Scientist: The starting design is a nanobody against the divalent-cation tolerance protein CutA from Methylococcaceae.

Target: MQECVVLSTSPDPDTARNLARRLVELELAACVNVIPGIESHYRWNGALECESEHLLLIKTHESRLIALEREIRKMVPYETPEFLVLPMKGGSEDYLAWMRQGLGLEVGS

Binder: QVQLVESGGGLVQAGGSLRLSCAASGRTLSSFAMAWFRQAPGKEREFVAAVKRSGDTFYADSVKGRFTISRDNAKNTVFLQMNSLKPEDTAVYYCAAISPRGAATSVSSNYYWGQGTQVTVSS

Numbering each chain sequentially, without an antibody scheme, how does the binder sit?

Colleague: All structures and outcomes here are computed, not measured, with each effect coming from a comparison of predicted interfaces. In the binder's CDR2, Lys52 hydrogen-bonds to the target backbone at Arg73, Val76 and Tyr78, while Phe58 covers target Met75 to Pro77. CDR3 rests on target Tyr42 and Trp44, pairs with the backbone of Pro77 and Thr80, and reaches Glu49 and Glu53.

Scientist: Binder Pro100 lies against target Trp44 and shares a backbone hydrogen bond with Thr80; binder Thr105 touches target Pro77. How does p.Pro100Arg + p.Thr105Tyr alter the interaction?

Colleague: The predicted interaction is greatly diminished. No reliable pose emerges, and neither mutation can be blamed individually.

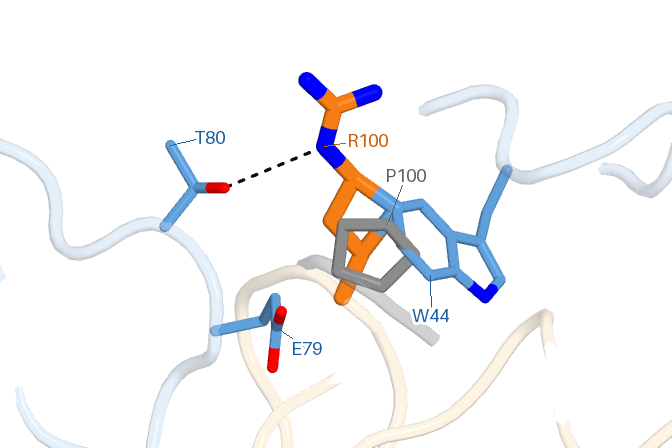
The p.Pro100Arg site, old side chain gray and new orange, with target Trp44, Glu79 and Thr80 in blue. Here and below, any dashes link polar atoms that lie close in one sampled model; some don't hold up in repeat predictions, and the text doesn't count them.

Scientist: Binder Ala103 nestles against target Pro11 and Tyr78. Will p.Ala103Trp let it engage more strongly?

Colleague: No, far less strongly, by prediction. The pose becomes uncertain; tryptophan probably exceeds the available space.

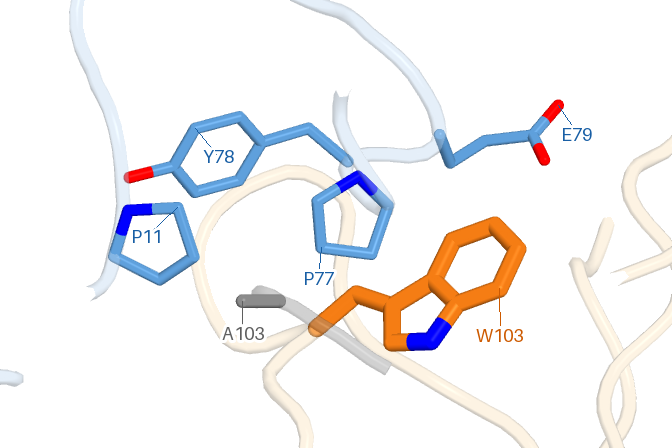
Mutation p.Ala103Trp with target Pro11 and Tyr78.

Scientist: Binder Ser108 grazes target Glu49 and Glu51. Is p.Ser108Lys an improvement or a regression?

Colleague: A predicted regression, despite the nearby acids. Without a dependable pose, the contacts cannot explain it.

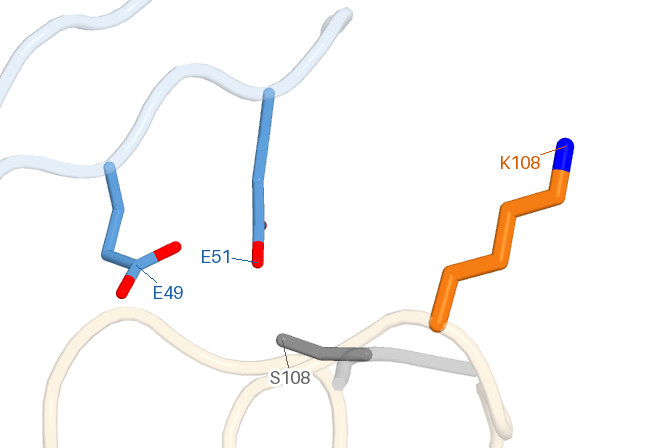
Mutation p.Ser108Lys with target Glu49 and Glu51.

Scientist: Binder Ala33 skims target Glu79, while binder Pro100 and Thr105 meet target Trp44 and Pro77. True or false: p.Ala33Thr + p.Pro100Arg + p.Thr105Ala would favor binding.

Colleague: False; it is predicted to disfavor binding heavily, and its placement is unresolved. Losing proline may loosen CDR3, though this variant doesn't isolate that.

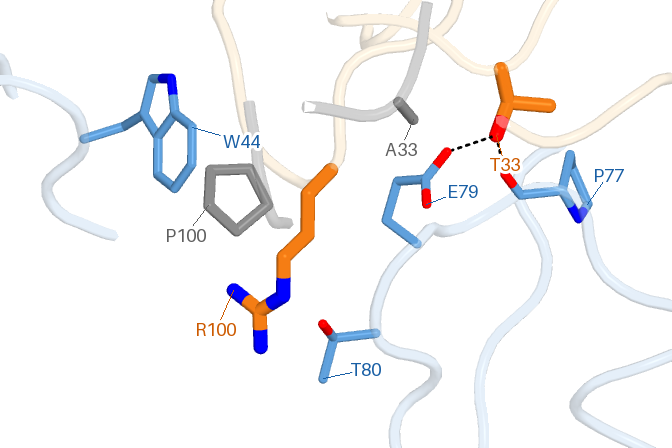
Mutations p.Ala33Thr + p.Pro100Arg with target Trp44, Glu79 and Thr80.

Scientist: Binder Asp56 brushes target Arg73 and Lys74. What does p.Asp56Thr do to the interaction?

Colleague: It leaves the modelled interaction essentially unaltered. Threonine settles against target Lys74 without evident benefit, so the starting design remains our reference, the best so far.

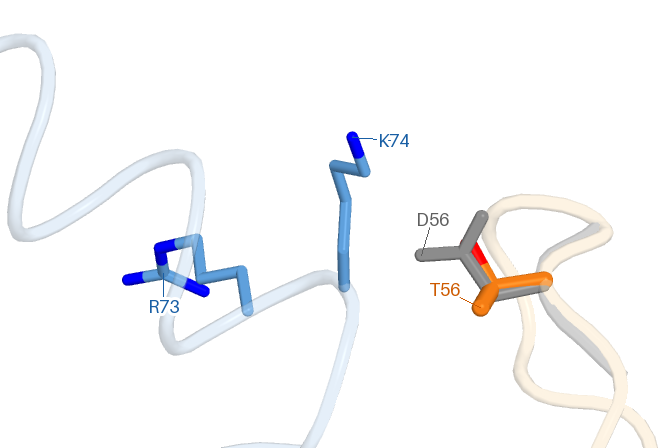
Mutation p.Asp56Thr with target Arg73 and Lys74.

Scientist: Binder Arg53 holds target Glu79 through packing, a salt bridge and a backbone hydrogen bond. Will p.Arg53Gly strengthen engagement?

Colleague: Yes, greatly, in the prediction, and it becomes the reference. Only the backbone bond survives, but binder Phe32 now meets target Trp44, and binder Pro100 and Arg101 gain hydrogen bonds to the target backbone at Glu79 and Thr80. Removing the side chain probably lets neighboring loops seat closer.

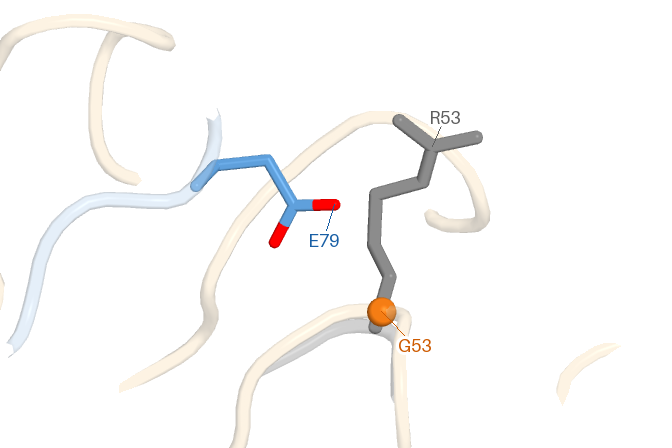
Mutation p.Arg53Gly with target Glu79.

Scientist: Binder Ser99 touches target Trp44, binder Gly102 skirts target Tyr42 and Pro77 to Glu79, and binder Asn110 hydrogen-bonds to target Glu49. Is p.Ser99Gln + p.Gly102Lys + p.Asn110Arg an improvement or a regression?

Colleague: A predicted improvement, and all three carry forward. Gln99 stays against target Trp44, Lys102 forms salt bridges with target Glu49 and Glu51, and Arg110 also pairs with that Glu49. Complementing this acidic strand plausibly helps, although individual contributions are unknown.

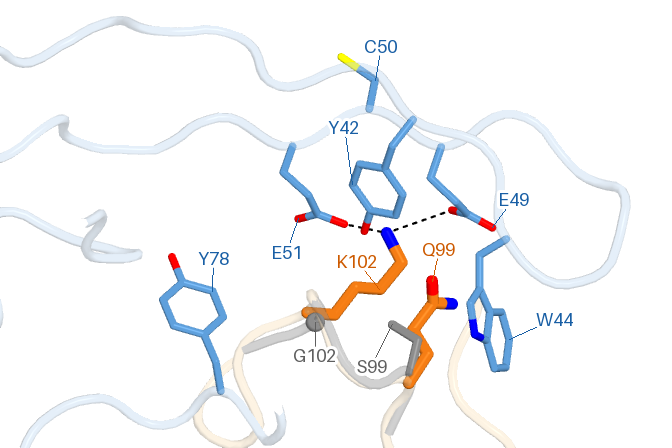
Mutations p.Ser99Gln + p.Gly102Lys with target Trp44, Glu49 and Glu51.

Scientist: Binder Phe58 now covers target Lys74 through Pro77. True or false: p.Phe58Val would favor binding.

Colleague: False; predicted binding falls sharply. Valine keeps no stable target contact and is probably too short to reach this largely nonpolar patch.

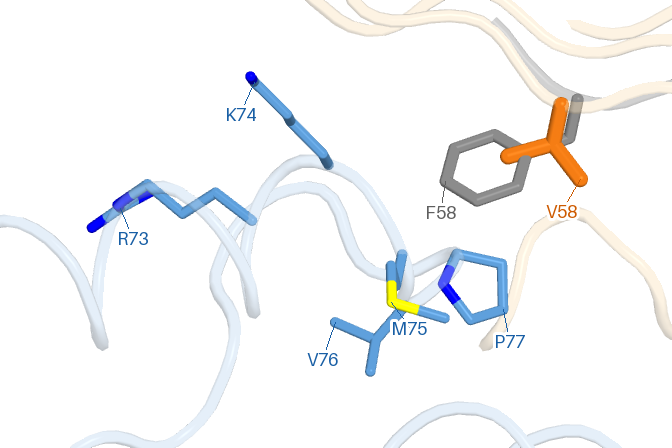
Mutation p.Phe58Val with target Met75, Val76 and Pro77.

Scientist: Binder Pro100 pairs with the target backbone, Lys102 with the target's acidic strand, and Ala103 touches target Pro11. How does p.Pro100Leu + p.Lys102Arg + p.Ala103Phe change the interaction?

Colleague: It is greatly diminished in the prediction, with no trustworthy pose. Added bulk may crowd CDR3, but the culprit is unclear.

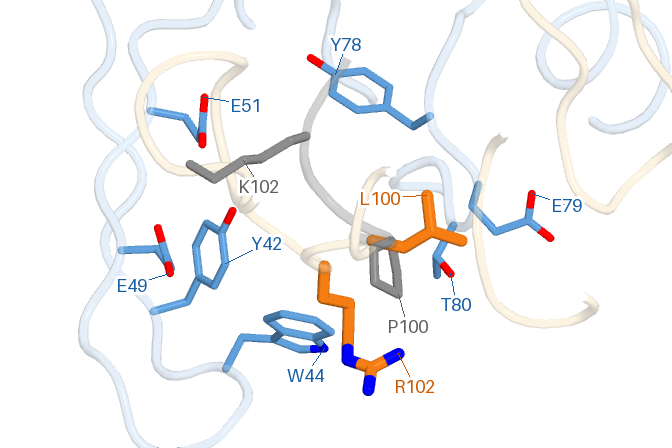
Mutations p.Pro100Leu + p.Lys102Arg laid onto the earlier design's pose, with target Trp44, Glu49 and Glu51.

Scientist: Binder Asp56 now leans on target Lys74, while binder Tyr111 has no lasting target contact. Will p.Asp56Val + p.Tyr111His engage more strongly?

Colleague: Yes, it is expected to, and this becomes the reference. Val56 keeps the contact with target Lys74, binder Phe58 loses its own, and His111 remains unengaged. These contacts don't explain the gain or show which mutation supplies it.

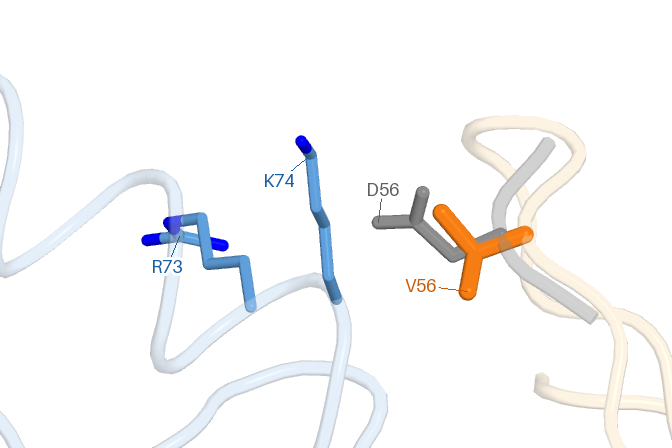
Mutation p.Asp56Val with target Arg73 and Lys74.

Scientist: In the binder's CDR1, Arg27 grazes target Trp44 and Asn45, Phe32 presses on that tryptophan, and Ala33 skims target Glu79. Is p.Arg27Lys + p.Phe32Thr + p.Ala33Val an improvement or a regression?

Colleague: A large predicted regression. Val33 meets target Glu79, but Lys27 and Thr32 make no steady contact, and binder Tyr112 loses its hold on target Trp44 and Asn45. Uncovering that tryptophan is a likely cost.

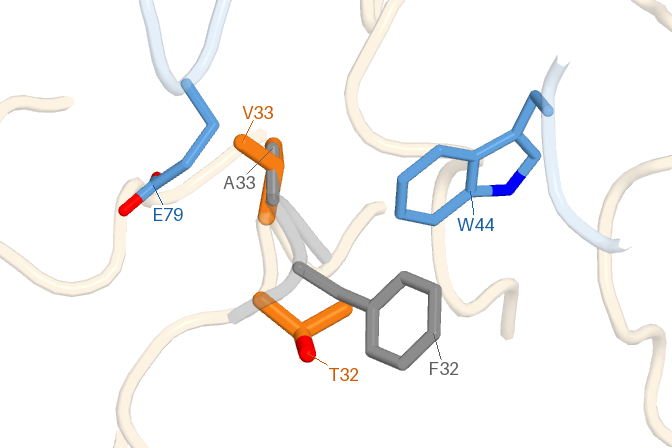
Mutations p.Phe32Thr + p.Ala33Val with target Trp44 and Glu79.

Scientist: Binder Gly53 hydrogen-bonds to target Glu79 through its backbone. True or false: p.Gly53Arg would favor binding in this reference.

Colleague: False; it strongly disfavors modelled binding. The salt bridge returns, but binder Phe32, Gln99 and Pro100 lose interactions with target Trp44, Tyr42 and Glu79, respectively. The local gain apparently compromises the wider fit.

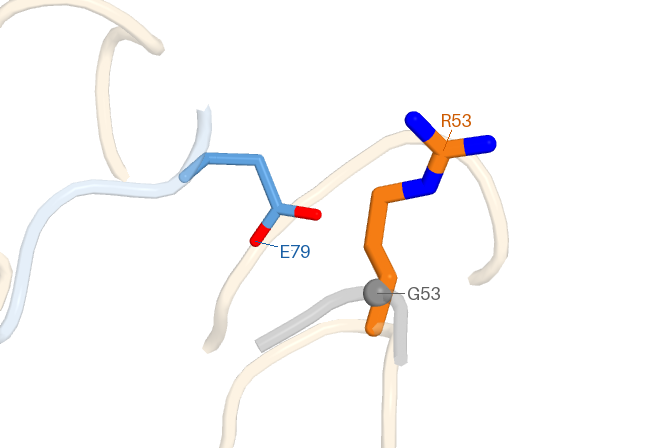
Mutation p.Gly53Arg with target Glu79.

Scientist: Starting from that same backbone contact, how does p.Gly53Lys alter the interaction?

Colleague: The computed interaction is much diminished. Lysine lies along target Glu79, while binder Phe32 leaves target Trp44 and binder Arg101 loses its salt bridge. Again, a long side chain seems to obstruct seating.

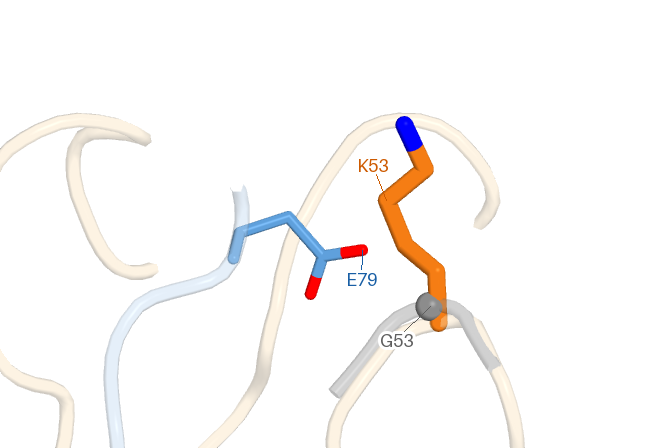
Mutation p.Gly53Lys with target Glu79.

Scientist: Binder Pro100 contacts target Trp44 and pairs with the backbone of Glu79 and Thr80. Will p.Pro100Arg alone strengthen engagement?

Colleague: No, predicted engagement is far weaker. Arginine retains the packing but loses the backbone bond to target Glu79, and binder Arg101 releases target Thr80. Proline's ring probably holds the loop in shape.

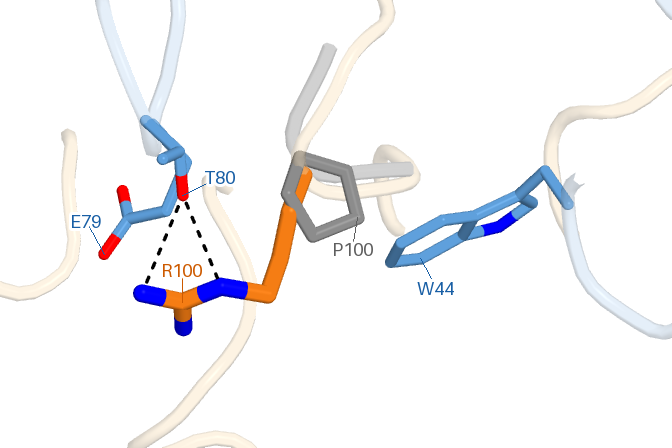
Mutation p.Pro100Arg with target Trp44, Glu79 and Thr80.

Scientist: Binder Arg27 brushes target Trp44, Phe58 covers target Met75 to Pro77, and Arg110 pairs with target Glu49. Is p.Arg27Phe + p.Phe58Trp + p.Arg110Lys an improvement or a regression?

Colleague: A predicted regression. Phe27 finds no stable contact, while Trp58 and Lys110 keep their predecessors' partners, so the contacts offer no clear cause.

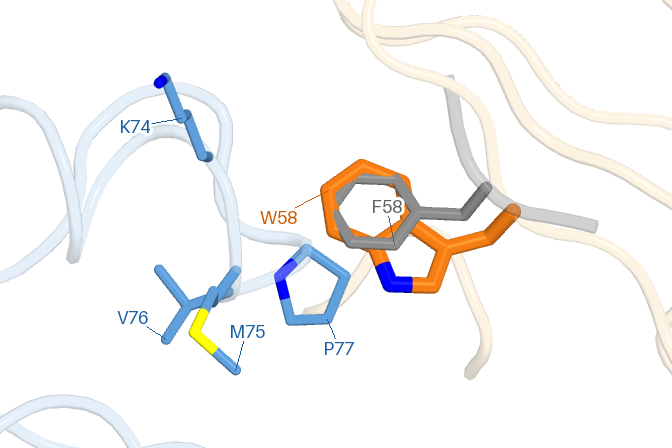
Mutation p.Phe58Trp with target Met75, Val76 and Pro77.

Scientist: Binder Lys102 bridges target Glu49 and Glu51. True or false: p.Lys102Leu would favor binding.

Colleague: False; expected binding drops steeply. Leucine still touches target Glu51 but forms neither salt bridge, suggesting that packing cannot replace charge here.

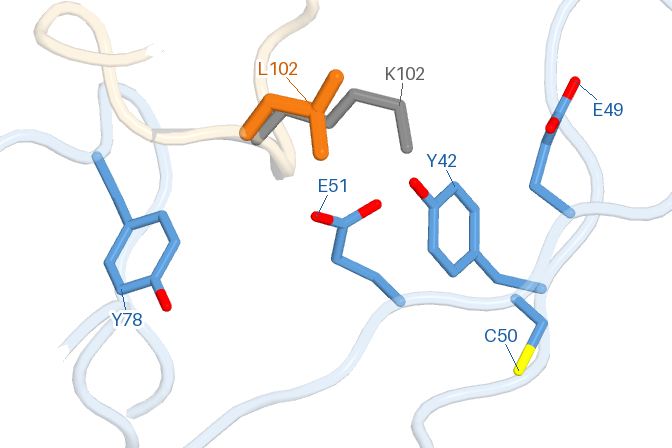
Mutation p.Lys102Leu with target Glu49 and Glu51.

Scientist: Binder Val56 touches target Lys74, and binder Pro100 meets target Trp44, Glu79 and Thr80. How does p.Val56Asp + p.Pro100Arg affect the interaction?

Colleague: It is greatly diminished, by prediction. Aspartate still touches target Lys74, but the backbone bond to target Glu79 disappears again. Replacing proline could account for the decline, given its effect alone.

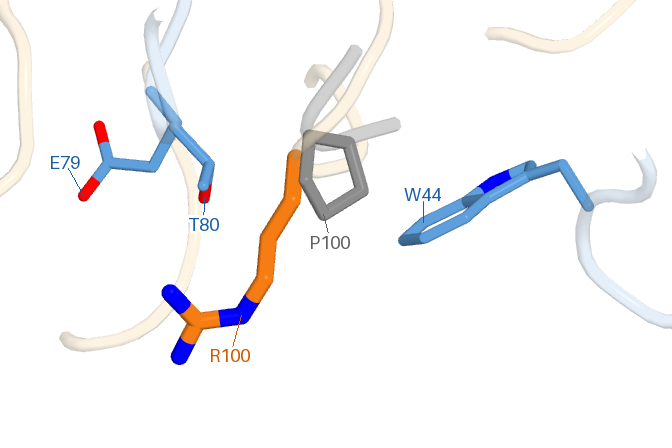
Mutation p.Pro100Arg with target Trp44, Glu79 and Thr80.

Scientist: Binder Arg101 lies against target Tyr42, hydrogen-bonds to Thr9 and Thr80, and forms a salt bridge with Glu53. Will p.Arg101Ser engage more strongly?

Colleague: No, far less strongly, as modelled. Serine scarcely reaches target Tyr42, Tyr78 and Thr80. That network apparently requires arginine's length and charged tip.

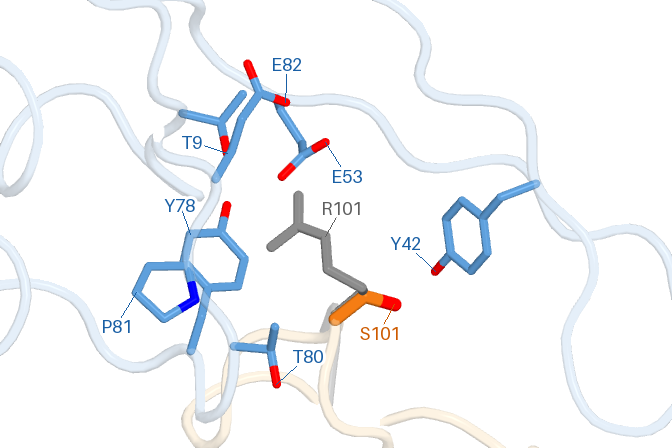
Mutation p.Arg101Ser with target Thr9, Tyr42, Glu53 and Thr80.

Scientist: Binder Gly53 bonds to target Glu79, and binder Ala103 touches target Pro11. Is p.Gly53Pro + p.Ala103Leu an improvement or a regression?

Colleague: A large predicted regression, with no convincing pose. Proline cannot donate a backbone hydrogen bond and leucine may be too bulky; either could contribute.

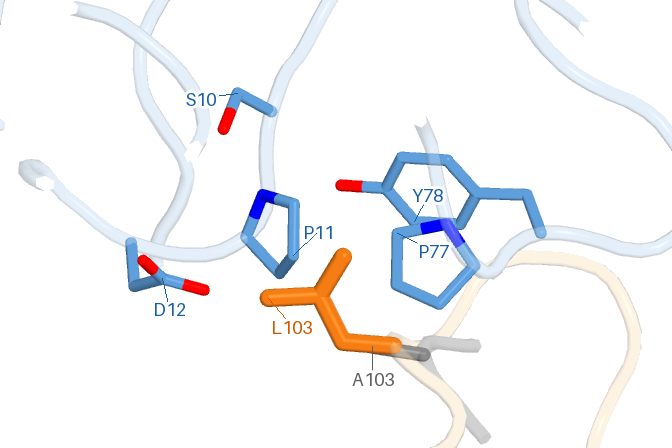
Mutation p.Ala103Leu laid onto the earlier design's pose, with target Pro11, Pro77 and Tyr78.

Scientist: Which design is best overall?

Colleague: The reference carrying p.Arg53Gly + p.Asp56Val + p.Ser99Gln + p.Gly102Lys + p.Asn110Arg + p.Tyr111His. Its predicted binding is far better than the starting design's, and its interface is confidently modelled.

Sequence: QVQLVESGGGLVQAGGSLRLSCAASGRTLSSFAMAWFRQAPGKEREFVAAVKGSGVTFYADSVKGRFTISRDNAKNTVFLQMNSLKPEDTAVYYCAAIQPRKAATSVSSRHYWGQGTQVTVSS

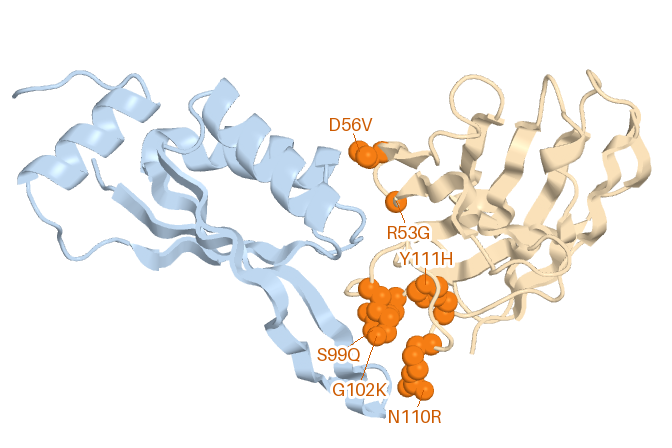
The final complex, target pale blue and binder pale orange, with side chains that differ from the start as orange spheres.

Scientist: What does this target want from a binder?

Colleague: The predictions favor long, positive side chains at binder positions 101 and 102, facing target Glu53, Glu49 and Glu51. Binder Arg110 joins them, though its contribution isn't isolated. They favor aromatic cover too: binder Phe58 over target Met75 to Pro77, and probably binder Phe32 and Tyr112 around target Trp44. Along target Arg73 to Thr80, binder Lys52, Gly53, Pro100 and Ala104 supply hydrogen bonds, with glycine apparently providing room and proline shape.

They disfavor long side chains at binder position 53, bulk at 103, lysine at 108, replacing Pro100, shrinking Phe58, and removing the charge at 101 or 102. Even a salt bridge seems worthwhile only when the surrounding loops can still sit close against the target.